# A nanobody on the helix and strand surface of a DUF503 protein

## The target surface

The surface covered here combines a helix with a neighboring strand. The helix offers acidic and small side chains, the strand a nonpolar stretch leading to a charged end. The target is a bacterial DUF503 domain-containing protein, and the binder is a nanobody (VHH). Structures and binding outcomes alike were computed; none was measured in an experiment.

Target sequence: MKLGTLRIVLQIPQSRSLKTKRQVVKSLKDKLKNRFNISVAEVDDNDLWQRATLGVAIVANEQVFIDQVLESVENYIASNPEVIIVDCEKAFY

Starting nanobody: QVQLVESGGGLVQPGGSLRLSCAASGFTIIDNYMYWVRQAPGKGPEWLSHMYGKAGIIKYTDSVKGRFTISRDNAKNTLYLQMNSLKPDDTAVYYCVALLRGIRGRLYWGQGTQVTVSS

The two are predicted to dock like this:
Amino acid sequence: MKLGTLRIVLQIPQSRSLKTKRQVVKSLKDKLKNRFNISVAEVDDNDLWQRATLGVAIVANEQVFIDQVLESVENYIASNPEVIIVDCEKAFY
Amino acid sequence: QVQLVESGGGLVQPGGSLRLSCAASGFTIIDNYMYWVRQAPGKGPEWLSHMYGKAGIIKYTDSVKGRFTISRDNAKNTLYLQMNSLKPDDTAVYYCVALLRGIRGRLYWGQGTQVTVSS
Repeated sequence: MKLGTLRIVLQIPQSRSLKTKRQVVKSLKDKLKNRFNISVAEVDDNDLWQRATLGVAIVANEQVFIDQVLESVENYIASNPEVIIVDCEKAFY
Repeated sequence: QVQLVESGGGLVQPGGSLRLSCAASGFTIIDNYMYWVRQAPGKGPEWLSHMYGKAGIIKYTDSVKGRFTISRDNAKNTLYLQMNSLKPDDTAVYYCVALLRGIRGRLYWGQGTQVTVSS
């Protein structure tokens, strides 16, 4: 049994309120959950208007598969027009 | 050692064009997140554009979309920003920035190049 995690810090430069930031983050989380078999949550910076930190986790038998899924998640987030990745940390357990 | 050296800034009239270059050393730009960021006097940094990964995923902020084009030459390990239809509001110091994958919190900034758009 292998565990993989991805910690991503996002800037949301067009956000001018906490409400707008939360709408962007919720939309992104929902899209991630629909496309990938992963756990995802906002894990830091919850009170910031233009910054969010997402945590992603996946359990599987093979680290190579976990790495492929996390790479796909990272690419999907990087393609979102409303966010900019400014930090990204991947780990395996 | 990681180094980013910007060039191509200068004075240009409104409606003009400039091409910025960022020569990178100490890492391979294709494997990492590359950004253009600008900072106007008295304002916070504005993240304009990025390019990420082997697939070359590209984003722009709305203020430059359609006018600016990010590109790279992987053989020269160099990032570019083509800036067209320049406006006085584009006046700023422009920075090349890298986020190295696999190393948390490692943003590397160039020294910046000044772009001035004025009559």

Numbering is sequential along each chain. On the target, Glu71, Glu74, Asn75, Ala78 and Ser79 lie on the helix, and Asn80 and Pro81 in the loop after it. Ile84 to Lys90 form the strand, with Leu6 and Arg7 on another strand nearby. The starting nanobody had no reliable modelled placement on this surface, so its contacts cannot be listed. Each trial changed the parent, the best design so far. Try to guess each outcome from the old contacts.

## The CDR3 tip

Trial 1 put serine in place of Gly102, in the binder's CDR3. The parent, here the starting design, gave no dependable contacts for this glycine. Predicted affinity was about the same, and the parent stayed. Ser102 only grazed the target's Cys88 and Lys90. Serine is small, which probably left it little to add.

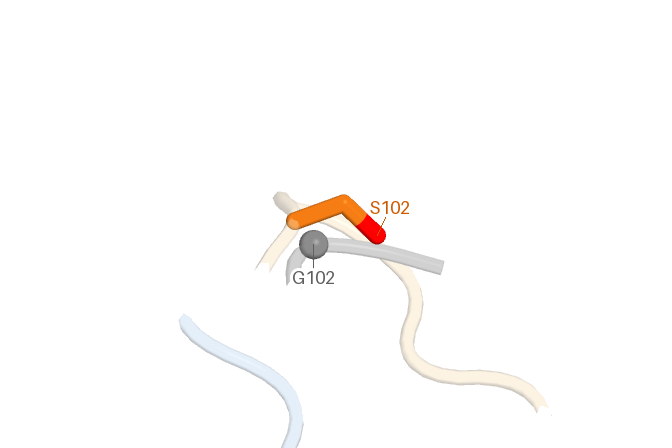
Gly102 to serine, with the old side chain gray and the new one orange; target residues are blue in these close-ups, but none is close enough to be drawn here. In every panel, a dashed line is a polar contact in that particular model; the text counts only contacts that most of the models share.

## The CDR2 edge and the end of CDR3

Trial 2 made two changes: methionine in place of Lys59, at the edge of CDR2, and methionine in place of Leu107, near the end of CDR3. Neither old residue had a reliable contact to report. The pair was predicted to boost binding, and this design became the parent. Met59 now lay against the target's Ser79 and Pro81, and Met107 against Val86. Nonpolar side chains plausibly suit both places, though the trial cannot divide the credit.

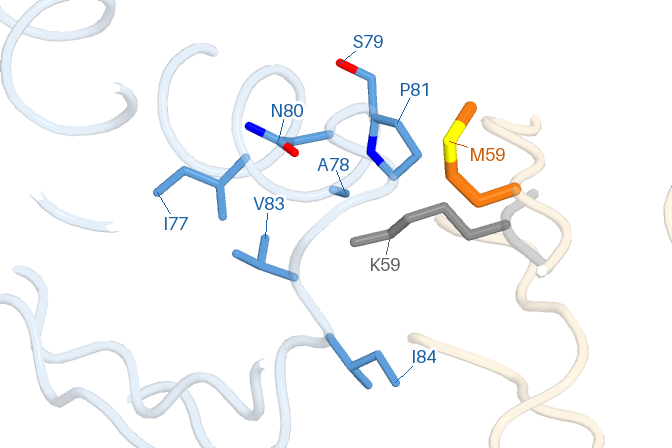
Lys59 to methionine, near target residues including Ser79, Pro81 and Ile84.

Trial 3 put histidine in place of Tyr52 in CDR2 and tryptophan in place of Arg104 in CDR3. Tyr52 had hydrogen-bonded to the target's Glu71 and packed against Asn75 and Ala78; Arg104 had only brushed Cys88. Predicted affinity was lower, so the parent stayed. His52 kept only Ala78, and Trp104 found no lasting contact. The loss of tyrosine's contacts may explain the result, but the two changes were not separated.

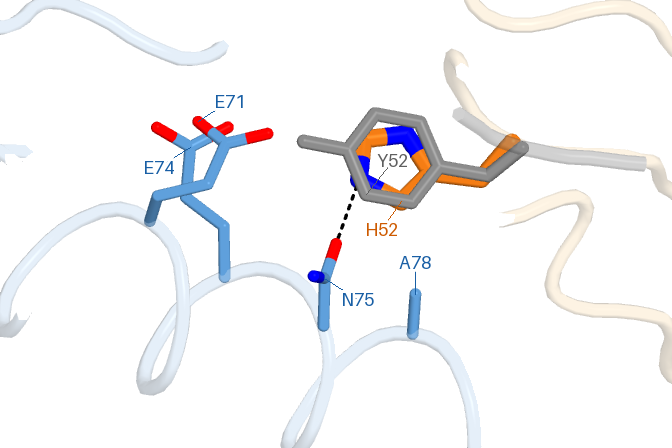
Tyr52 to histidine, with target residues Glu71, Glu74, Asn75 and Ala78.

Trial 4 returned to position 52, with phenylalanine in place of Tyr52, and added proline in place of Met59. The tyrosine's contacts were as before, and Met59 covered Ser79 and Pro81. Together the changes were predicted to diminish binding, and the parent was kept. Phe52 packed against Glu74 and Asn75, while Pro59 kept only Pro81. Elsewhere, the binder's His50 gained packing on Ala78, and Ile57 traded its packing on Asn75 and Ser79 for a backbone hydrogen bond to Ser79. Arg101 lost a salt bridge with Glu71. Phenylalanine has no hydroxyl to hydrogen-bond with a glutamate, which may be part of the reason.

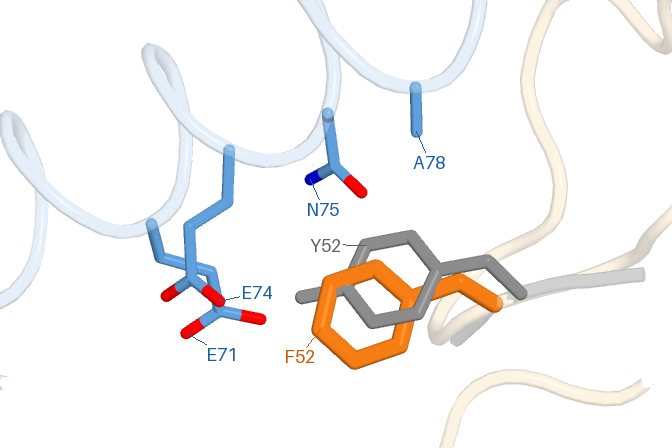
Tyr52 to phenylalanine, with target residues Glu71, Glu74, Asn75 and Ala78.

Trial 5 tested one change, alanine in place of Met107, which had packed against the target's Val86. Predicted affinity was far lower, and the parent stayed. The model no longer gave a reliable placement, so no new contacts can be read. Alanine is probably too short to cover Val86 as methionine did.

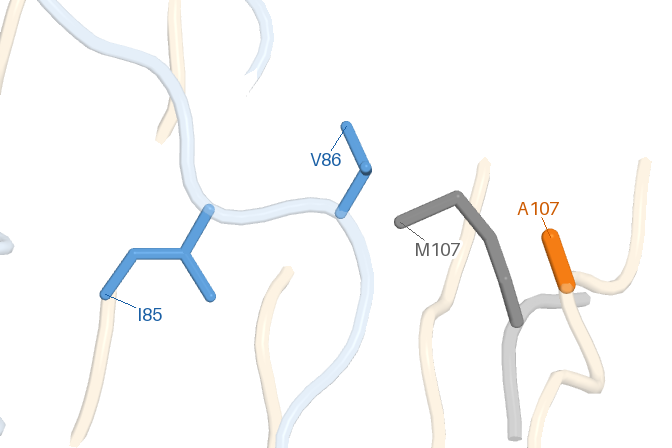
Met107 to alanine, with target residues Ile85 and Val86.

## CDR1 and the middle of CDR3

Trial 6 put aspartate in place of Tyr33 in CDR1 and valine in place of Ile103 in CDR3. Tyr33 had hydrogen-bonded to the target's Glu74 and packed against Ile85; Ile103 had made slight contact with Glu89 and Lys90. The pair was predicted to diminish binding severely, and the parent was unchanged. No dependable pose remained. A negative aspartate near the negative Glu74 is a likely problem, although valine came with it.

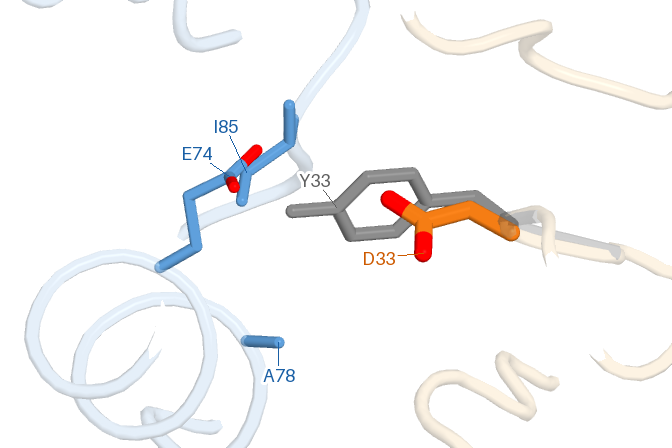
Tyr33 to aspartate, the variant laid onto the earlier design's pose, with target residues Glu74, Ala78 and Ile85.

Trial 7 put arginine in place of Gly105, late in CDR3. The glycine's backbone had shared a hydrogen bond with the backbone of the target's Cys88. Predicted affinity was lower, and the parent stayed. The modelled placement was again unreliable. A long side chain where glycine had none may have crowded this close backbone contact.

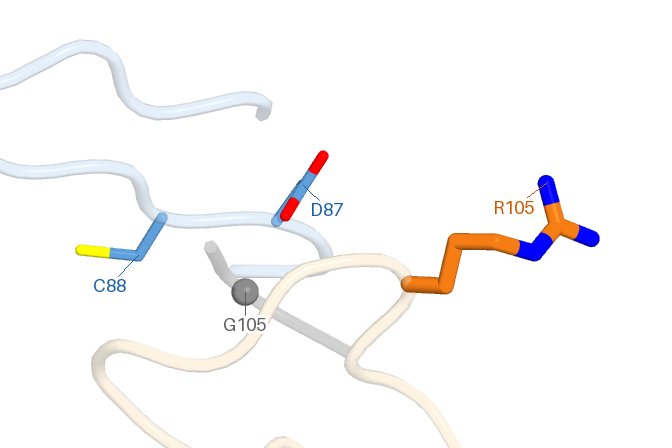
Gly105 to arginine, the variant laid onto the earlier design's pose, with target residues Asp87 and Cys88.

Trial 8 put histidine in place of both Tyr33 and Tyr35 in CDR1. Tyr33 had the contacts with Glu74 and Ile85 already described. Tyr35 had packed against the target's Ile84, and its side chain had hydrogen-bonded to the backbone of Ile85. The double change was predicted to diminish binding, so it was not carried forward. No trustworthy contacts remained to explain why, and the pair does not show which tyrosine mattered more.

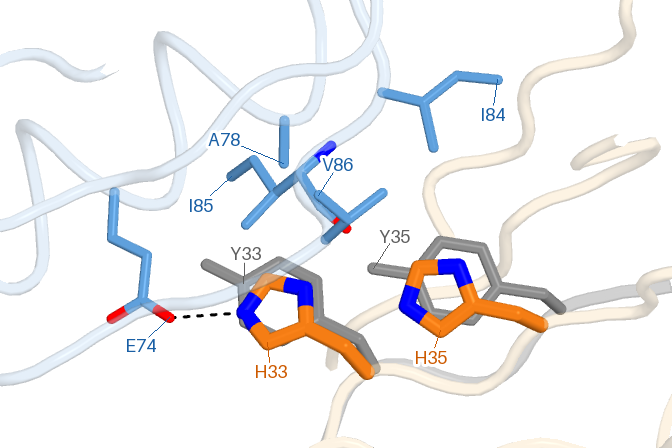
Tyr33 and Tyr35 to histidine, near target residues including Glu74, Ile84 and Ile85.

Trial 9 put serine in place of Tyr35, again with valine in place of Ile103. The old contacts were those already given for both residues. Predicted affinity fell far below the parent's, and the parent stayed. There was no reliable pose. Serine lacks the aromatic ring that had covered Ile84, a plausible cause, but valine's share is unknown.

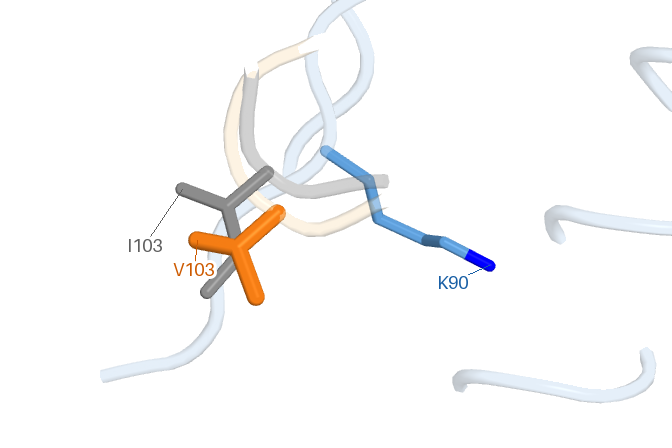
Ile103 to valine, with target residue Lys90.

Trial 10 put alanine in place of Tyr33, on its own. This removed the side chain that had hydrogen-bonded to Glu74 and packed against Ile85. The change was predicted to boost binding, and the design became the new parent. Ala33 itself had no lasting contact. Meanwhile the binder's Tyr52 gained packing on Ile85 and lost Asn75. The smaller alanine may have made room for that shift.

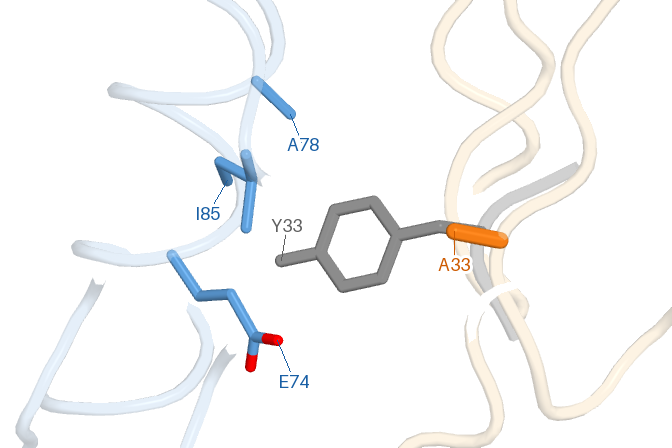
Tyr33 to alanine, with target residues Glu74, Ala78 and Ile85.

Trial 11 put serine in place of Ile103, which now only skimmed the target's Glu89. Predicted affinity was essentially unchanged, and the parent was retained. Ser103 made no steady contact. Gly105 gained a backbone hydrogen bond to Asp87, while Arg101 lost its salt bridge with Glu71. Since Ile103 had touched so little, its loss probably cost little.

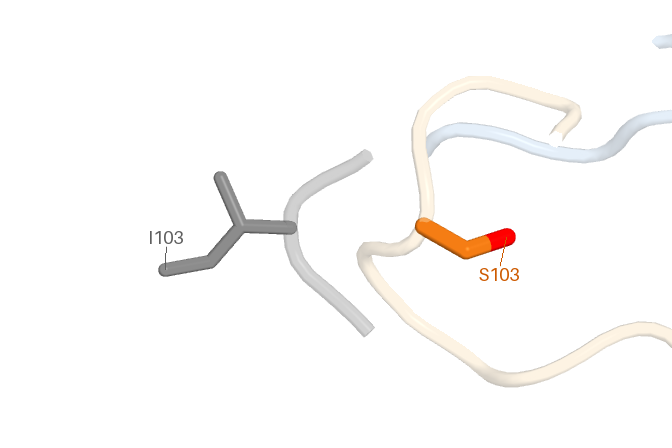
Ile103 to serine, the old binder laid onto the new pose; no target residue is close enough to be drawn.

Trial 12 put isoleucine in place of Gly105, which in this parent made slight contact with Asp87. Predicted affinity was far lower, and the parent stayed. Ile105 did pack against the target's Cys88 and Glu89, so added contact was no guarantee of a better prediction. As with arginine, the likely trouble is bulk at a glycine position.

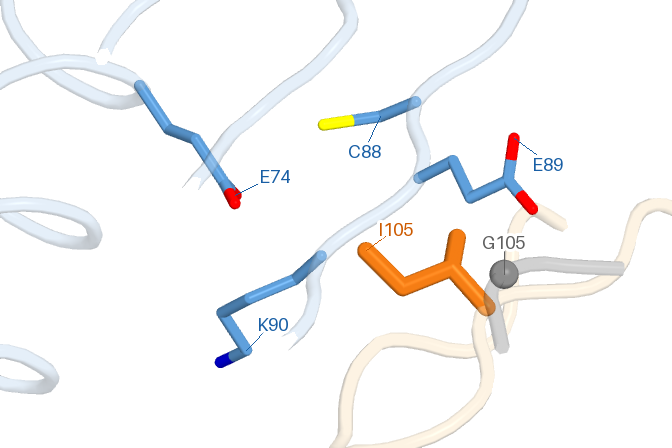
Gly105 to isoleucine, the old binder laid onto the new pose, with target residues Glu74, Cys88, Glu89 and Lys90.

Trial 13 put tryptophan in place of Tyr35, which still packed on Ile84 and hydrogen-bonded to the backbone of Ile85. The change was predicted to diminish binding by a wide margin, leaving the parent in place. Trp35 kept the packing on Ile84 but not the hydrogen bond. His50 gained packing on Ala78, and Arg101 lost its salt bridge with Glu71. Tryptophan is larger and has no hydroxyl, so it probably could not replace both of tyrosine's roles.

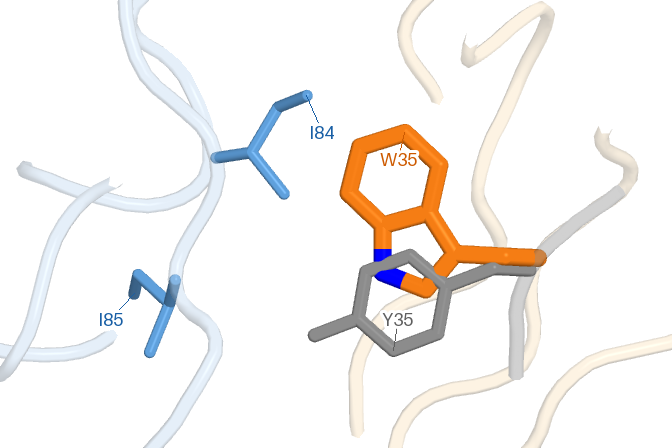
Tyr35 to tryptophan, with target residues Ile84 and Ile85.

## The CDR3 tip again

Trial 14 put tyrosine in place of Gly102, which had only grazed the target's Cys88. Predicted affinity was higher, and this design became the parent. Tyr102 hydrogen-bonded to Glu74, packed against Glu74, Cys88 and Lys90, and paired backbone to backbone with Cys88. Gly105 gained a backbone hydrogen bond to Asp87, though the binder's Arg104 now sat near the target's like-charged Arg7. Tyrosine's ring and hydroxyl likely account for much of the gain.

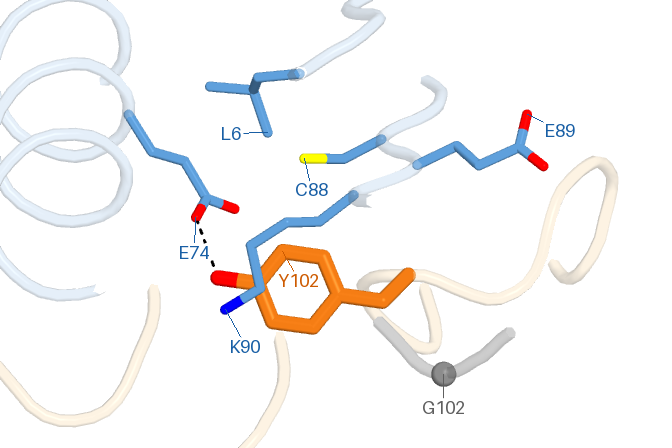
Gly102 to tyrosine, near target residues including Glu74, Cys88 and Lys90.

Trial 15 put leucine in place of Tyr102, whose contacts have just been described. The change was predicted to diminish binding, and the parent stayed. Leu102 held no steady contact, and the Gly105 bond to Asp87 disappeared. Arg104 no longer sat near Arg7, but Arg101 now lay near the like-charged Lys90. Leucine cannot form a side-chain hydrogen bond with Glu74, a probable part of the loss.

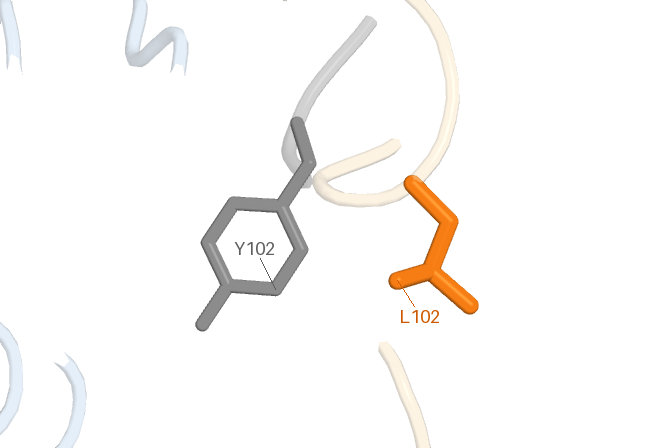
Tyr102 to leucine, the old binder laid onto the new pose; no target residue is close enough to be drawn.

## The center, from CDR1 to the start of CDR3

Trial 16 put lysine in place of Tyr35 and methionine in place of Ile57 in CDR2. Tyr35 had its usual contacts with Ile84 and Ile85; Ile57 had packed against Asn75, Ala78 and Ser79. Predicted affinity was far lower, and the parent stayed. No reliable pose survived. A charged lysine probably fits poorly beside nonpolar Ile84, but methionine's part cannot be separated.

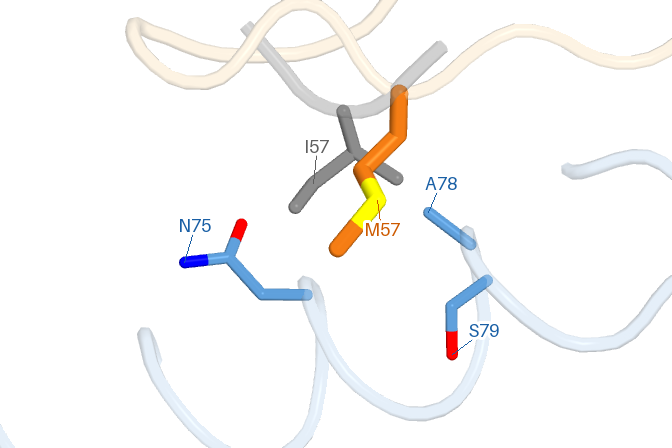
Ile57 to methionine, with target residues Asn75, Ala78 and Ser79.

Trial 17 put threonine in place of Tyr52. In this parent the tyrosine hydrogen-bonded to Glu74 and packed against Glu74, Ala78 and Ile85. The single change was predicted to diminish binding greatly, so the parent was kept. The modelled placement was lost. Threonine has a hydroxyl but no ring, and is probably too small to cover the same surface.

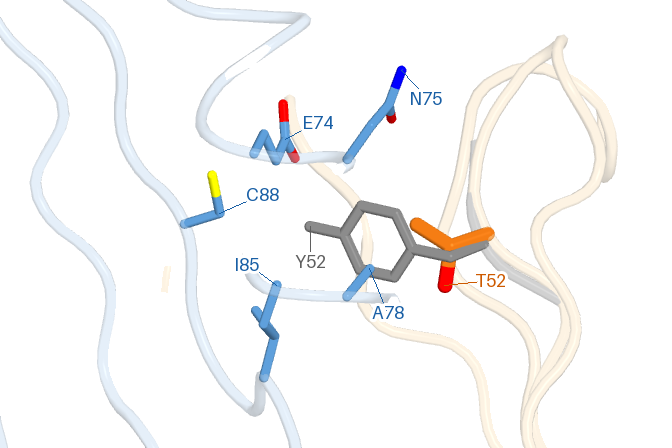
Tyr52 to threonine, the variant laid onto the earlier design's pose, near target residues including Glu74, Ala78 and Ile85.

Trial 18 put serine in place of Leu99, at the start of CDR3. The leucine had packed against the target's Ile85, Val86 and Asp87. Predicted affinity was far lower, and the parent stayed. Ser99 made only light contact with Val86 and Asp87. A small, polar side chain is likely a poor substitute for leucine on this largely nonpolar patch.

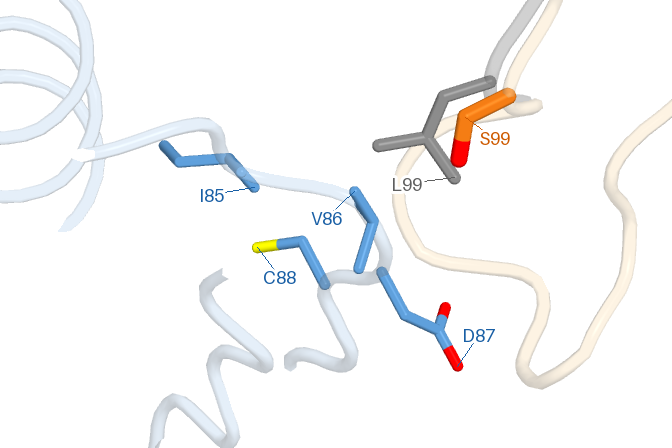
Leu99 to serine, with target residues Ile85, Val86, Asp87 and Cys88.

## The whole interface

The best design overall was the one from trial 14, carrying Met59, Met107, Ala33 and Tyr102. Its predicted affinity was far higher than the starting design's, and its modelled interface was confident.

Final nanobody: QVQLVESGGGLVQPGGSLRLSCAASGFTIIDNAMYWVRQAPGKGPEWLSHMYGKAGIIMYTDSVKGRFTISRDNAKNTLYLQMNSLKPDDTAVYYCVALLRYIRGRMYWGQGTQVTVSS

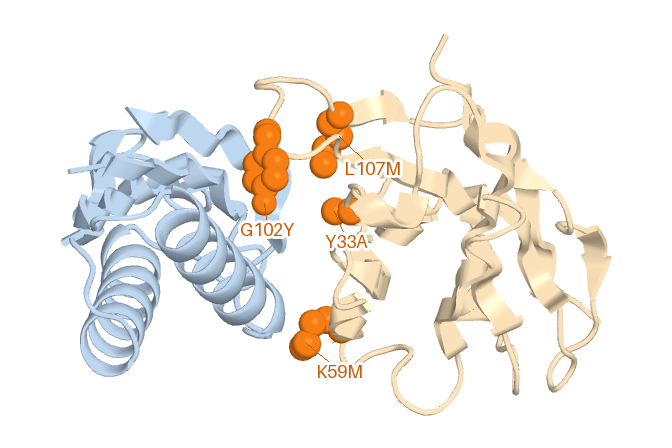
The whole final complex, with the target pale blue, the binder pale orange and the side chains that differ from the start as orange spheres.

## What this target wants from a binder

The predictions favor nonpolar cover over the strand. Leu99 and Met107 supply it at Ile85, Val86 and Asp87, and shortening either one alone was costly. Met59 does similar work at Ser79 and Pro81, though it was only ever changed alongside another residue. Ile57 packs on the helix, but its one test was also shared.

Tyrosine is favored at 35, 52 and 102, where a ring and a hydroxyl can work together. The evidence is clearest for single changes: tryptophan at 35, threonine at 52, and glycine or leucine at 102 all did worse. At 33, alanine was favored over tyrosine; aspartate there, near Glu74, looks unwise, though it was tested only in a pair.

Position 105 is best left as glycine, since both larger replacements were predicted to weaken binding. Position 103 tolerated serine and seems to matter little. Arg101 bridges Glu71 and Glu74 in the final model, a sensible match of charges, but it was never changed itself. The same is true of Trp47, which packs on Ile84 and Val86, and His50, which hydrogen-bonds to the backbone of Ala78. Their importance remains an inference from the modelled contacts.